Reshaping a nanobody against a bacterial dehydratase

The starting design is a nanobody of 125 residues, modelled with all three CDR loops against a mostly helical face of its target, a putative bacterial pterin-4-alpha-carbinolamine dehydratase.

Target sequence: MQTQSARLSDEEIQVRLLGISDWQLERGELQSTFSLASFPQAIFFVDAIAHIAEVEQHHPDIGIAYDKVTLRIATHSAGGITEKDFKLARRVNQLWQVLSAL

Starting nanobody: DVQLVESGGGLVQPGGSLRLSCAASGRTSSYYIDGWFRQAPGKAREFVVAINSLGSTPDAVSLEGRFTISRDNAKNTVYLQINSLRPEDTAVYYCASIDIDYDPSSGELRFDEYWGQGTLVTVSS

Here is the predicted structure of the unmutated complex.
Amino acid sequence: MQTQSARLSDEEIQVRLLGISDWQLERGELQSTFSLASFPQAIFFVDAIAHIAEVEQHHPDIGIAYDKVTLRIATHSAGGITEKDFKLARRVNQLWQVLSAL
Amino acid sequence: DVQLVESGGGLVQPGGSLRLSCAASGRTSSYYIDGWFRQAPGKAREFVVAINSLGSTPDAVSLEGRFTISRDNAKNTVYLQINSLRPEDTAVYYCASIDIDYDPSSGELRFDEYWGQGTLVTVSS
Repeated sequence: MQTQSARLSDEEIQVRLLGISDWQLERGELQSTFSLASFPQAIFFVDAIAHIAEVEQHHPDIGIAYDKVTLRIATHSAGGITEKDFKLARRVNQLWQVLSAL
Repeated sequence: DVQLVESGGGLVQPGGSLRLSCAASGRTSSYYIDGWFRQAPGKAREFVVAINSLGSTPDAVSLEGRFTISRDNAKNTVYLQINSLRPEDTAVYYCASIDIDYDPSSGELRFDEYWGQGTLVTVSS
């Protein structure tokens, strides 16, 4: 079943944010910052995120500041936040849990 | 299912070197993280080093630079070069993999974990 990417209402966004408390809405985008122990670890994390984004064909803005990785996610074609944005954020969190346990 | 088979363990003198191999078969994922772990007698298993399918490693530290991971994608094999061996390096060395894939029934992200049987490295006193 294919789901069109419909823009979520403010209320729908706030409810879904409860499921990913490490993310917040900043300037119309889902945003989170992940801290790693080193620059190589930050690059290693970004490599995995890039793979997920490419398979999903939905890409975050990725900022790397030494050992910190900041992700910003929105659906520009919908003019806001959609379910695709939350799906990607949840997948990043799953990845984080696996990689940070190493 | 992915199968991982380690080889290259054995008895070595302090200061010696070994190269461990981990041959993978049955892999279907396009992205995976291979790693080496070790378990000394009576100790918890510990992480040594990892490398992803793109050749990146998450750490520059490999036991004071004595352990180096590499991969040969044509042979689907990961190597661990162990140099300047010490008695405390005596352990069973395990190859492990985390394959990132999608569950075809749900479409959700799946992390499949695989382990080899281990290869024993003994550093004589």

Numbering runs sequentially along each chain and follows no antibody scheme, and residues belong to the nanobody unless marked as the target's. In CDR1, Tyr31 rests on target Ala48 and His51, and Ile33 on target Phe44. CDR2 gathers around target Gln41, Phe44 and Asp47, while CDR3 covers a patch that includes target Ile52, Arg91, Leu95 and Val98. All structures and binding effects here are computed; none is measured.

Problem. Phe111, in CDR3, lies against target Gln94, Leu95 and Val98. What does Phe111→Pro do?

Solution. It is predicted to impair binding, so the starting design remains the current lead. Proline reaches only target Val98, probably being too short to cover this patch of helix.

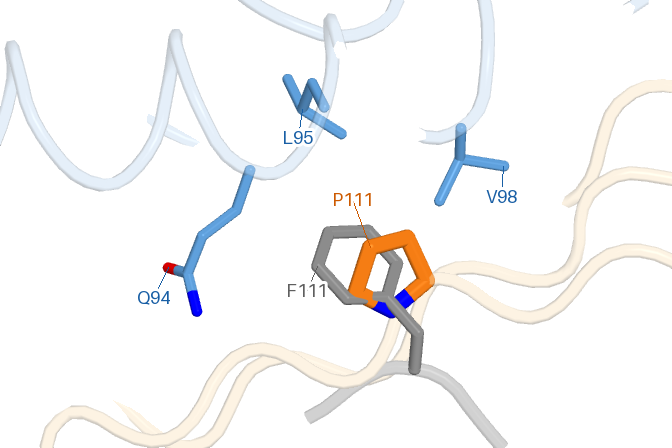
Phe111→Pro beside target Gln94, Leu95 and Val98, with the old side chain gray, the new one orange and target residues blue. Here and below, any dashes link polar atoms that lie close in one sampled model; the text goes by what most predictions agree on, which may be fewer bonds.

Problem. Tyr31 touches target Ala48 and His51, and Phe111 spans the patch around target Leu95. How does Tyr31→Phe/Phe111→Leu fare?

Solution. This mutant is predicted to improve binding and becomes the current lead. Phe31 adds contact with target Asp47, while Leu111 keeps the partners phenylalanine had. Nonpolar side chains seem to suit both sites, but neither swap can be credited alone.

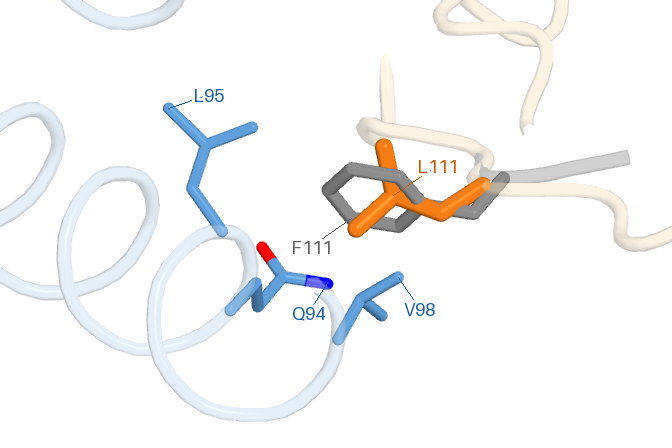
Phe111→Leu with target Gln94, Leu95 and Val98.

Problem. Asn52, in CDR2, touches target Phe44 and hydrogen-bonds to target Asp47. Leu109, in CDR3, meets target Ile52, Arg91 and Gln94. What follows from Asn52→Tyr/Leu109→Val?

Solution. The pair is predicted to diminish binding and is dropped. The nanobody shifts, with Tyr52 on target Pro40, Gln41 and Phe44, and Val109 on target Gln94 and Leu95. A new hydrogen bond to target Gln41 apparently cannot repay CDR2's lost hold on target Asp47.

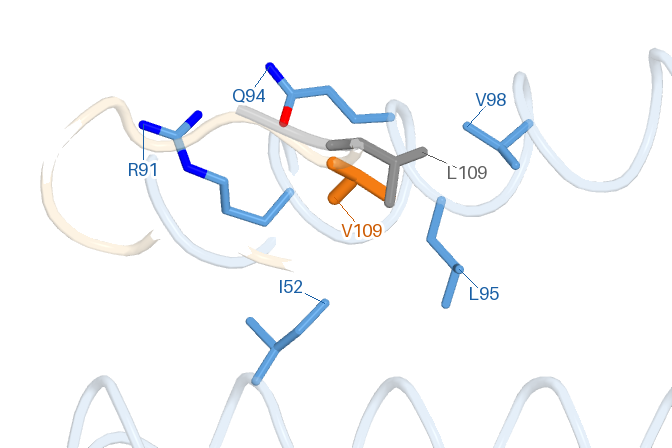
Leu109→Val near target Ile52, Arg91, Gln94 and Leu95, with the old binder laid onto the new pose.

Problem. Ile33 leans on the ring of target Phe44. What happens with Ile33→Ala?

Solution. The swap is predicted to impair binding severely, and no reliable bound arrangement emerges. Isoleucine's hydrophobic bulk probably helps seat the nanobody on that ring.

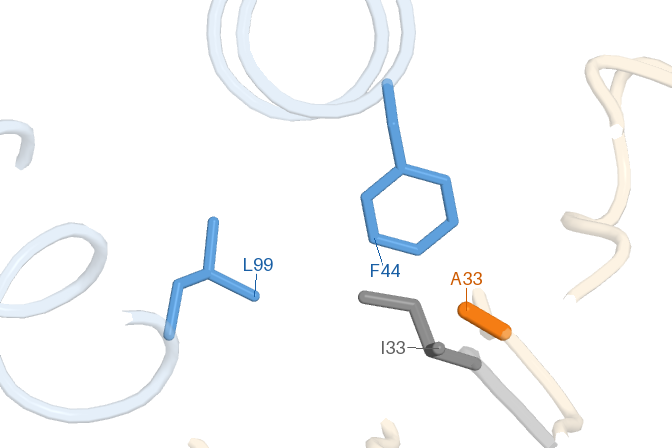
Ile33→Ala with target Phe44 and Leu99.

Problem. Glu108, in CDR3, only grazes target Arg91. What should we expect of Glu108→Leu?

Solution. This one is predicted to diminish binding, so glutamate stays. Leucine makes equally little contact, and Pro58 loses a backbone hydrogen bond to target Gln41. Removing a negative charge near the arginine may matter, though the contacts do not settle it.

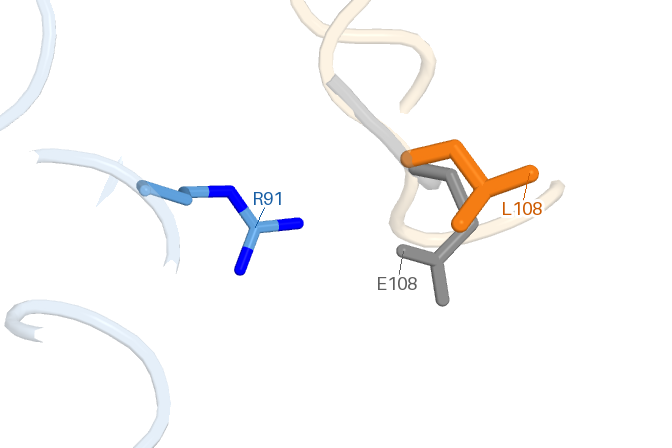
Glu108→Leu beside target Arg91.

Problem. Ser30, in CDR1, brushes target His51, while Asn52 engages target Phe44 and Asp47. Where does Ser30→Lys/Asn52→Gly take us?

Solution. Together they are predicted to impair binding greatly, leaving no dependable model of the complex. Glycine cannot supply asparagine's side-chain hydrogen bond and may loosen the loop, but the lysine could share the blame.

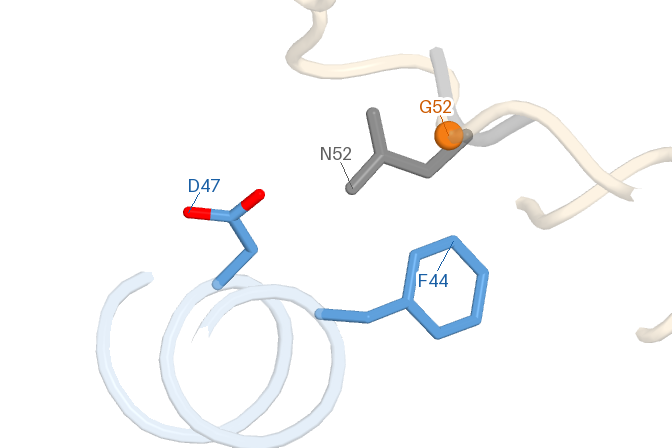
Asn52→Gly near target Phe44 and Asp47, with the mutant laid onto the earlier pose.

Problem. Ser56, in CDR2, hydrogen-bonds to target Asp47. How does Ser56→Arg compare?

Solution. Arginine is predicted to boost binding and joins the current lead. It forms a salt bridge with target Asp47 and lies along both that residue and target Ile43. Its positive tip and long stem plausibly suit an acid with a hydrophobic neighbour.

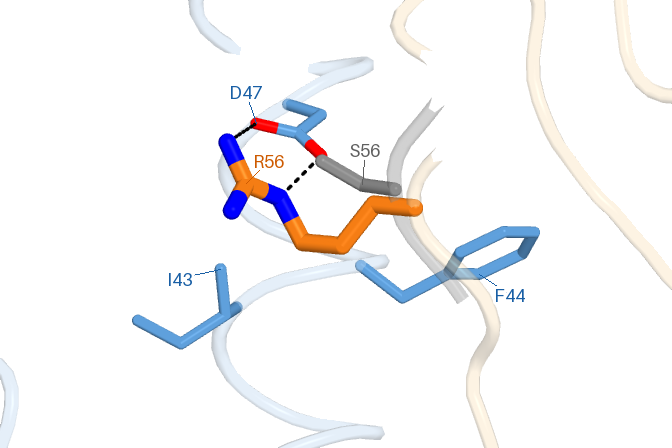
Ser56→Arg with target Ile43, Phe44 and Asp47.

Problem. Ile100, in CDR3, sits against target His51. What comes of Ile100→Phe?

Solution. The swap is predicted to improve binding and is carried forward. The ring touches target Ala48, His51, Ile52 and Leu95, although Leu111 gives up target Gln94. Phenylalanine probably fills a largely nonpolar hollow that isoleucine left open.

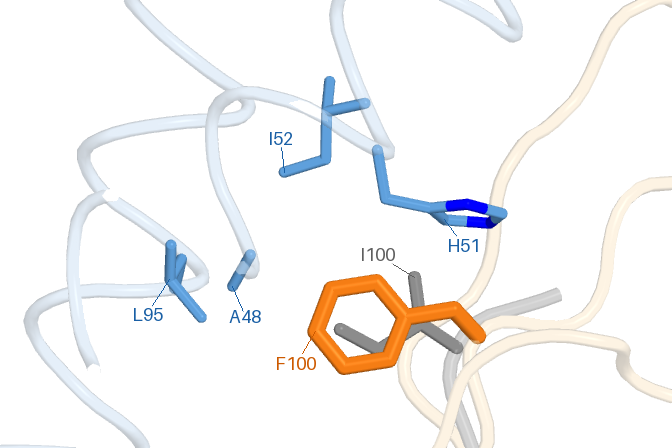
Ile100→Phe among target Ala48, His51, Ile52 and Leu95.

Problem. Phe31 covers target Asp47, Ala48 and His51, and Pro58, in CDR2, meets target Gln41 and Phe44. What about Phe31→His/Pro58→Leu?

Solution. This mutant is predicted to diminish binding sharply and is set aside. Leu58 adds target Pro40, but His31 retains only target His51. The shrunken contact at position 31 is the likelier cause, though the paired swaps leave that uncertain.

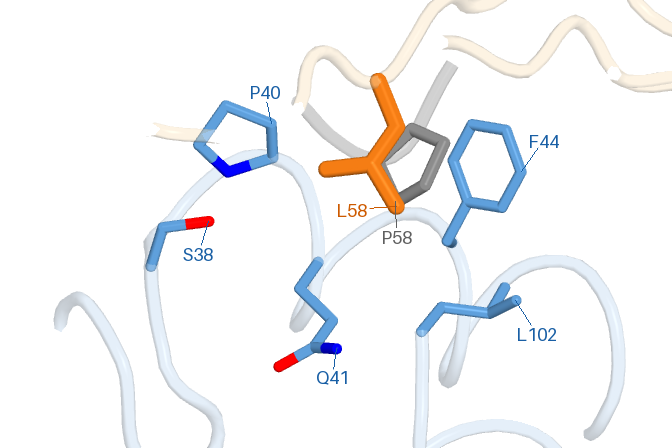
Pro58→Leu with target Pro40, Gln41 and Phe44.

Problem. Leu111 now rests on target Leu95. What does Leu111→Lys bring?

Solution. Lysine is predicted to impair binding heavily. It trades target Leu95 for target Val98, and Phe37, Ile98 and Phe100 each lose a nonpolar contact. A charge seems ill suited to this greasy patch, and proline here also let go of target Leu95.

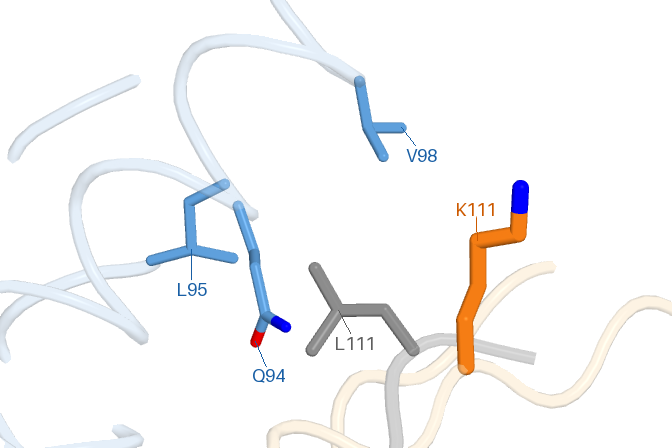
Leu111→Lys beside target Gln94, Leu95 and Val98.

Problem. Ile98, in CDR3, touches target Val98. Which way, if any, does Ile98→Leu move things?

Solution. Predicted binding is essentially unchanged, and the current lead keeps isoleucine. Leucine touches the same valine, suggesting that either branching pattern serves.

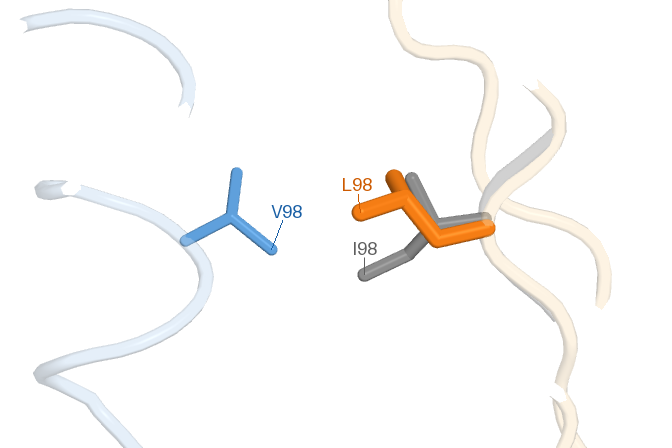
Ile98→Leu beside target Val98.

Problem. Ser30 has only glancing contact with target His51. What is the effect of Ser30→Thr?

Solution. The swap is predicted to leave binding about the same and is not kept. Threonine likewise skims the histidine, so its extra methyl group probably finds little to bury.

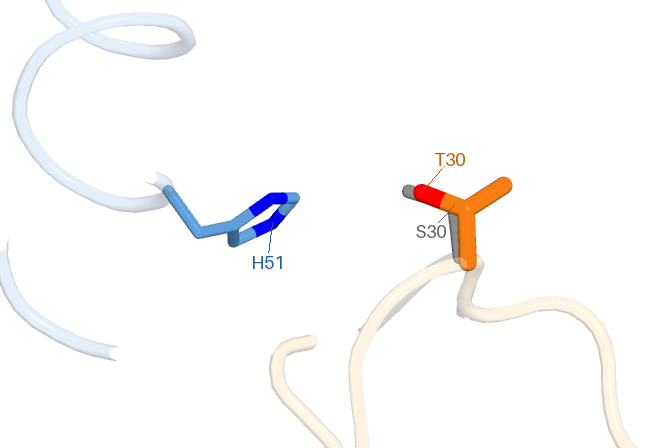
Ser30→Thr beside target His51.

Problem. Arg56 lies on target Ile43 and pairs with target Asp47. What does Arg56→Ser do with Phe100 now in place?

Solution. The reversal is predicted to diminish binding greatly, so arginine stays. Serine hydrogen-bonds to target Asp47 but offers neither the salt bridge nor the reach to target Ile43, which supports the earlier reading of arginine's role.

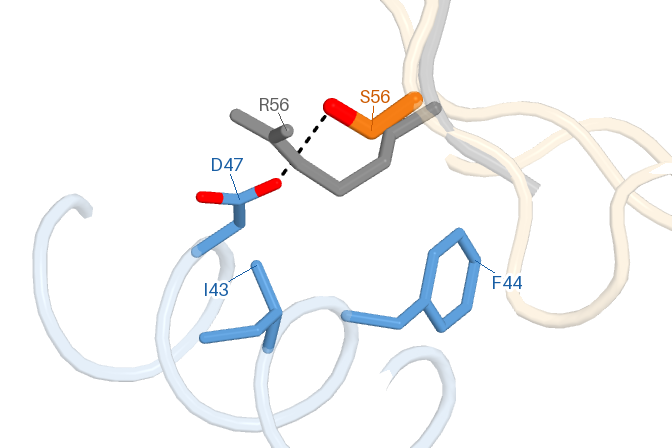
Arg56→Ser with target Ile43, Phe44 and Asp47.

Problem. The ring of Phe31 spreads across target Asp47, Ala48 and His51. How does Phe31→Val perform?

Solution. Valine is predicted to impair binding markedly. It reaches only target His51, the nanobody repositions, and Arg56 leaves target Ile43. Being hydrophobic seems insufficient here without the ring's span.

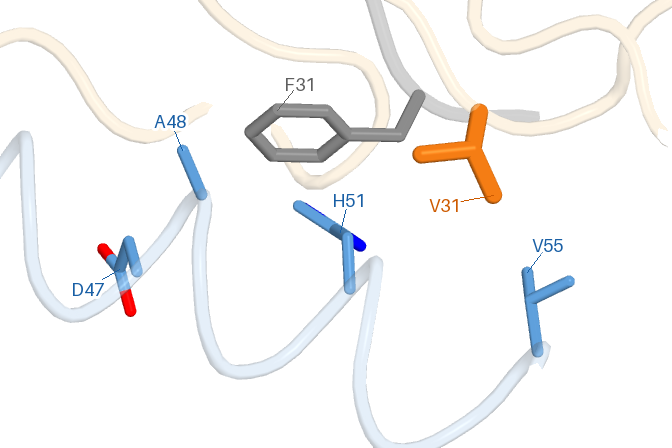
Phe31→Val with target Asp47, Ala48, His51 and Val55.

Problem. From the same Phe31 contacts, target Asp47, Ala48 and His51, what happens with Phe31→Thr?

Solution. This too is predicted to diminish binding steeply. Threonine touches and hydrogen-bonds to target His51 but misses the ring's other partners, and Arg56 again leaves target Ile43. The lost coverage apparently outweighs both that bond and a new salt bridge from Glu108 to target Arg91.

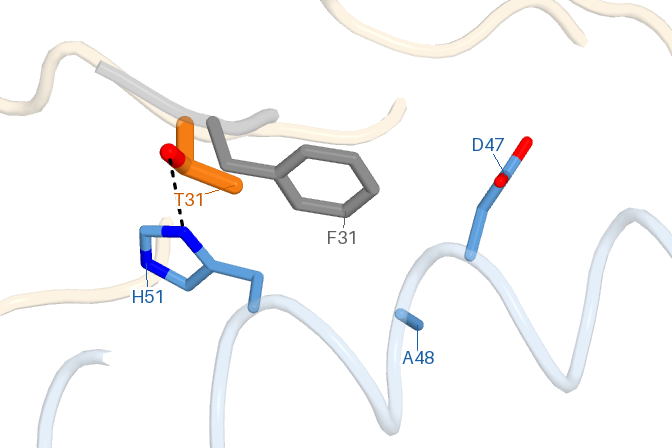
Phe31→Thr with target Asp47, Ala48 and His51.

Problem. Ile33 meets target Phe44, and Leu54, in CDR2, meets target Asp47. What results from Ile33→Ala/Leu54→Ile?

Solution. The combination is predicted to impair binding severely. Both new residues keep their partners, so the contacts alone do not explain it. Alanine is the natural suspect, since it fared badly by itself.

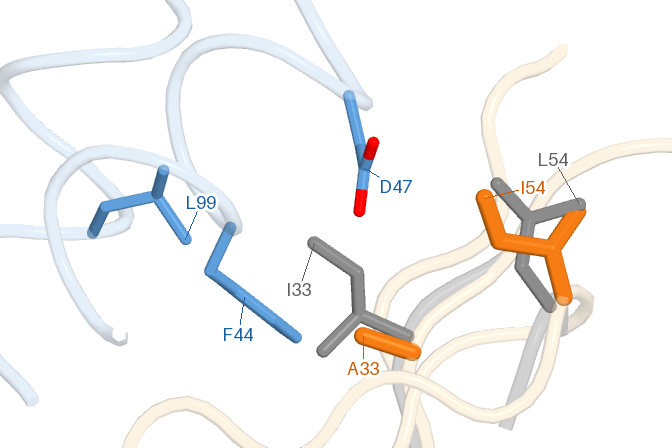
Ile33→Ala/Leu54→Ile with target Phe44, Asp47 and Leu99.

Problem. Pro58 touches target Gln41 and Phe44, while Glu113, in CDR3, has no lasting partner on the target. How does Pro58→Leu/Glu113→Pro turn out?

Solution. Binding is predicted to hold roughly steady, and the current lead stands. Leu58 again adds target Pro40, Ala50 and Arg56 reach target Phe44, and Pro113 stays unengaged. Added contacts need not bring a gain. Leucine's apparent acceptability here also points to His31 as the trouble in the earlier pair.

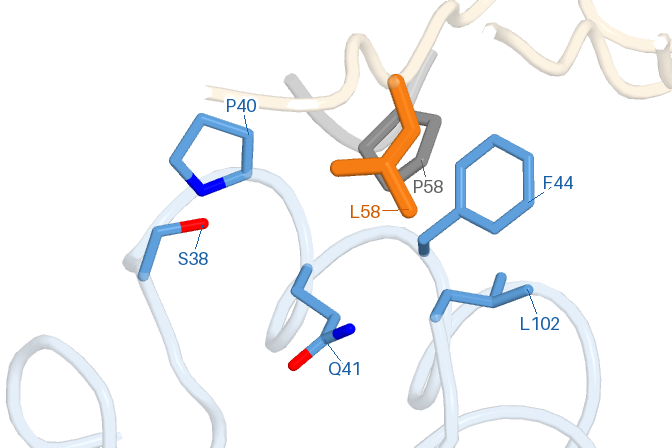
Pro58→Leu near target Ser38, Pro40, Gln41 and Phe44.

Problem. Phe100 nestles among target Ala48, His51, Ile52 and Leu95. What does Phe100→His change?

Solution. Histidine is predicted to diminish binding. It gains a hydrogen bond to target His51 but loses target Leu95, which isoleucine also missed. The larger, less polar ring probably fits this hollow better.

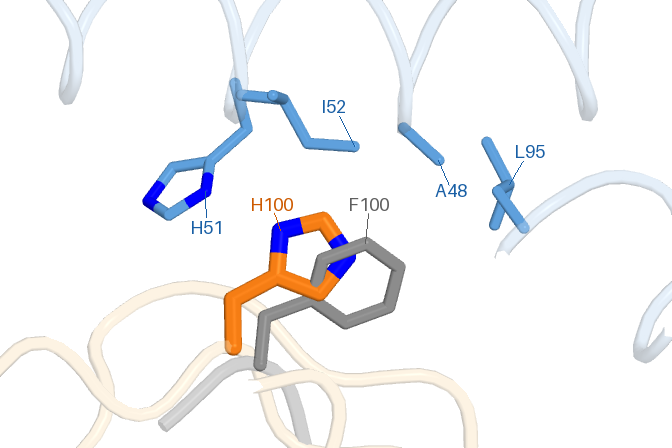
Phe100→His among target Ala48, His51, Ile52 and Leu95.

Problem. Pro58 still rests on target Gln41 and Phe44. What of Pro58→Arg?

Solution. The swap is predicted to impair binding, so proline stays. Arginine keeps those partners, touches target Leu102 and hydrogen-bonds to the backbone of target Leu99, while framework Phe37 loses target Leu102. It may be displacing a useful hydrophobic contact with a charged group.

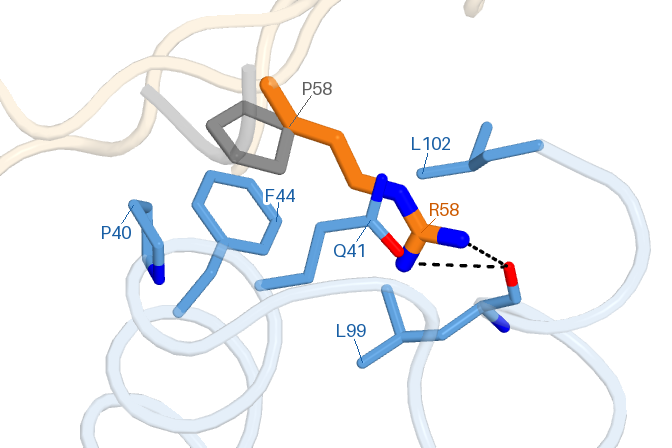
Pro58→Arg with target Gln41, Phe44, Leu99 and Leu102.

The best design overall carries Tyr31→Phe/Ser56→Arg/Ile100→Phe/Phe111→Leu. Together these swaps are predicted to improve binding greatly over the start, and the interface is modelled with confidence.

Final nanobody: DVQLVESGGGLVQPGGSLRLSCAASGRTSSFYIDGWFRQAPGKAREFVVAINSLGRTPDAVSLEGRFTISRDNAKNTVYLQINSLRPEDTAVYYCASIDFDYDPSSGELRLDEYWGQGTLVTVSS

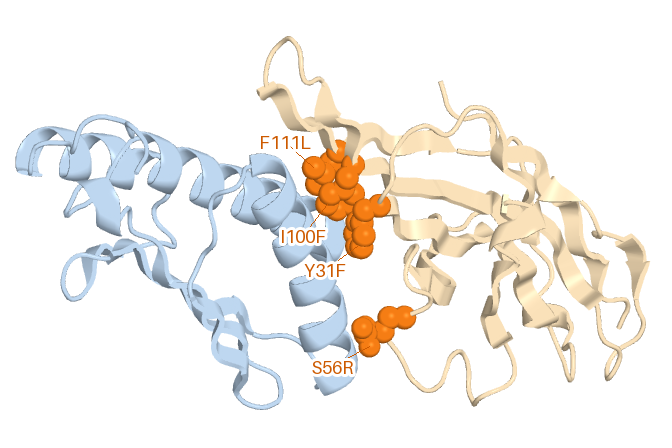
The final complex, with the target pale blue, the nanobody pale orange and side chains that differ from the start as orange spheres.

What, then, does this target want? The predictions favor broad nonpolar coverage of its helices: phenylalanine at 31 across target Asp47, Ala48 and His51, phenylalanine at 100 reaching from target Ala48 to target Leu95, isoleucine at 33 on target Phe44, and a hydrophobic residue at 111 long enough to meet target Leu95. They also favor polar partners for target Asp47, with a salt bridge from Arg56 and probably the hydrogen bond from Asn52, a residue changed only in paired swaps.

Conservative swaps at 30 and 98 make little predicted difference. The predictions argue against smaller side chains at 31, 33 and 56, histidine at 100, leucine in place of Glu108, proline at 111, and positive charge at 58 or 111. In these models, a new hydrogen bond does not make up for lost hydrophobic packing.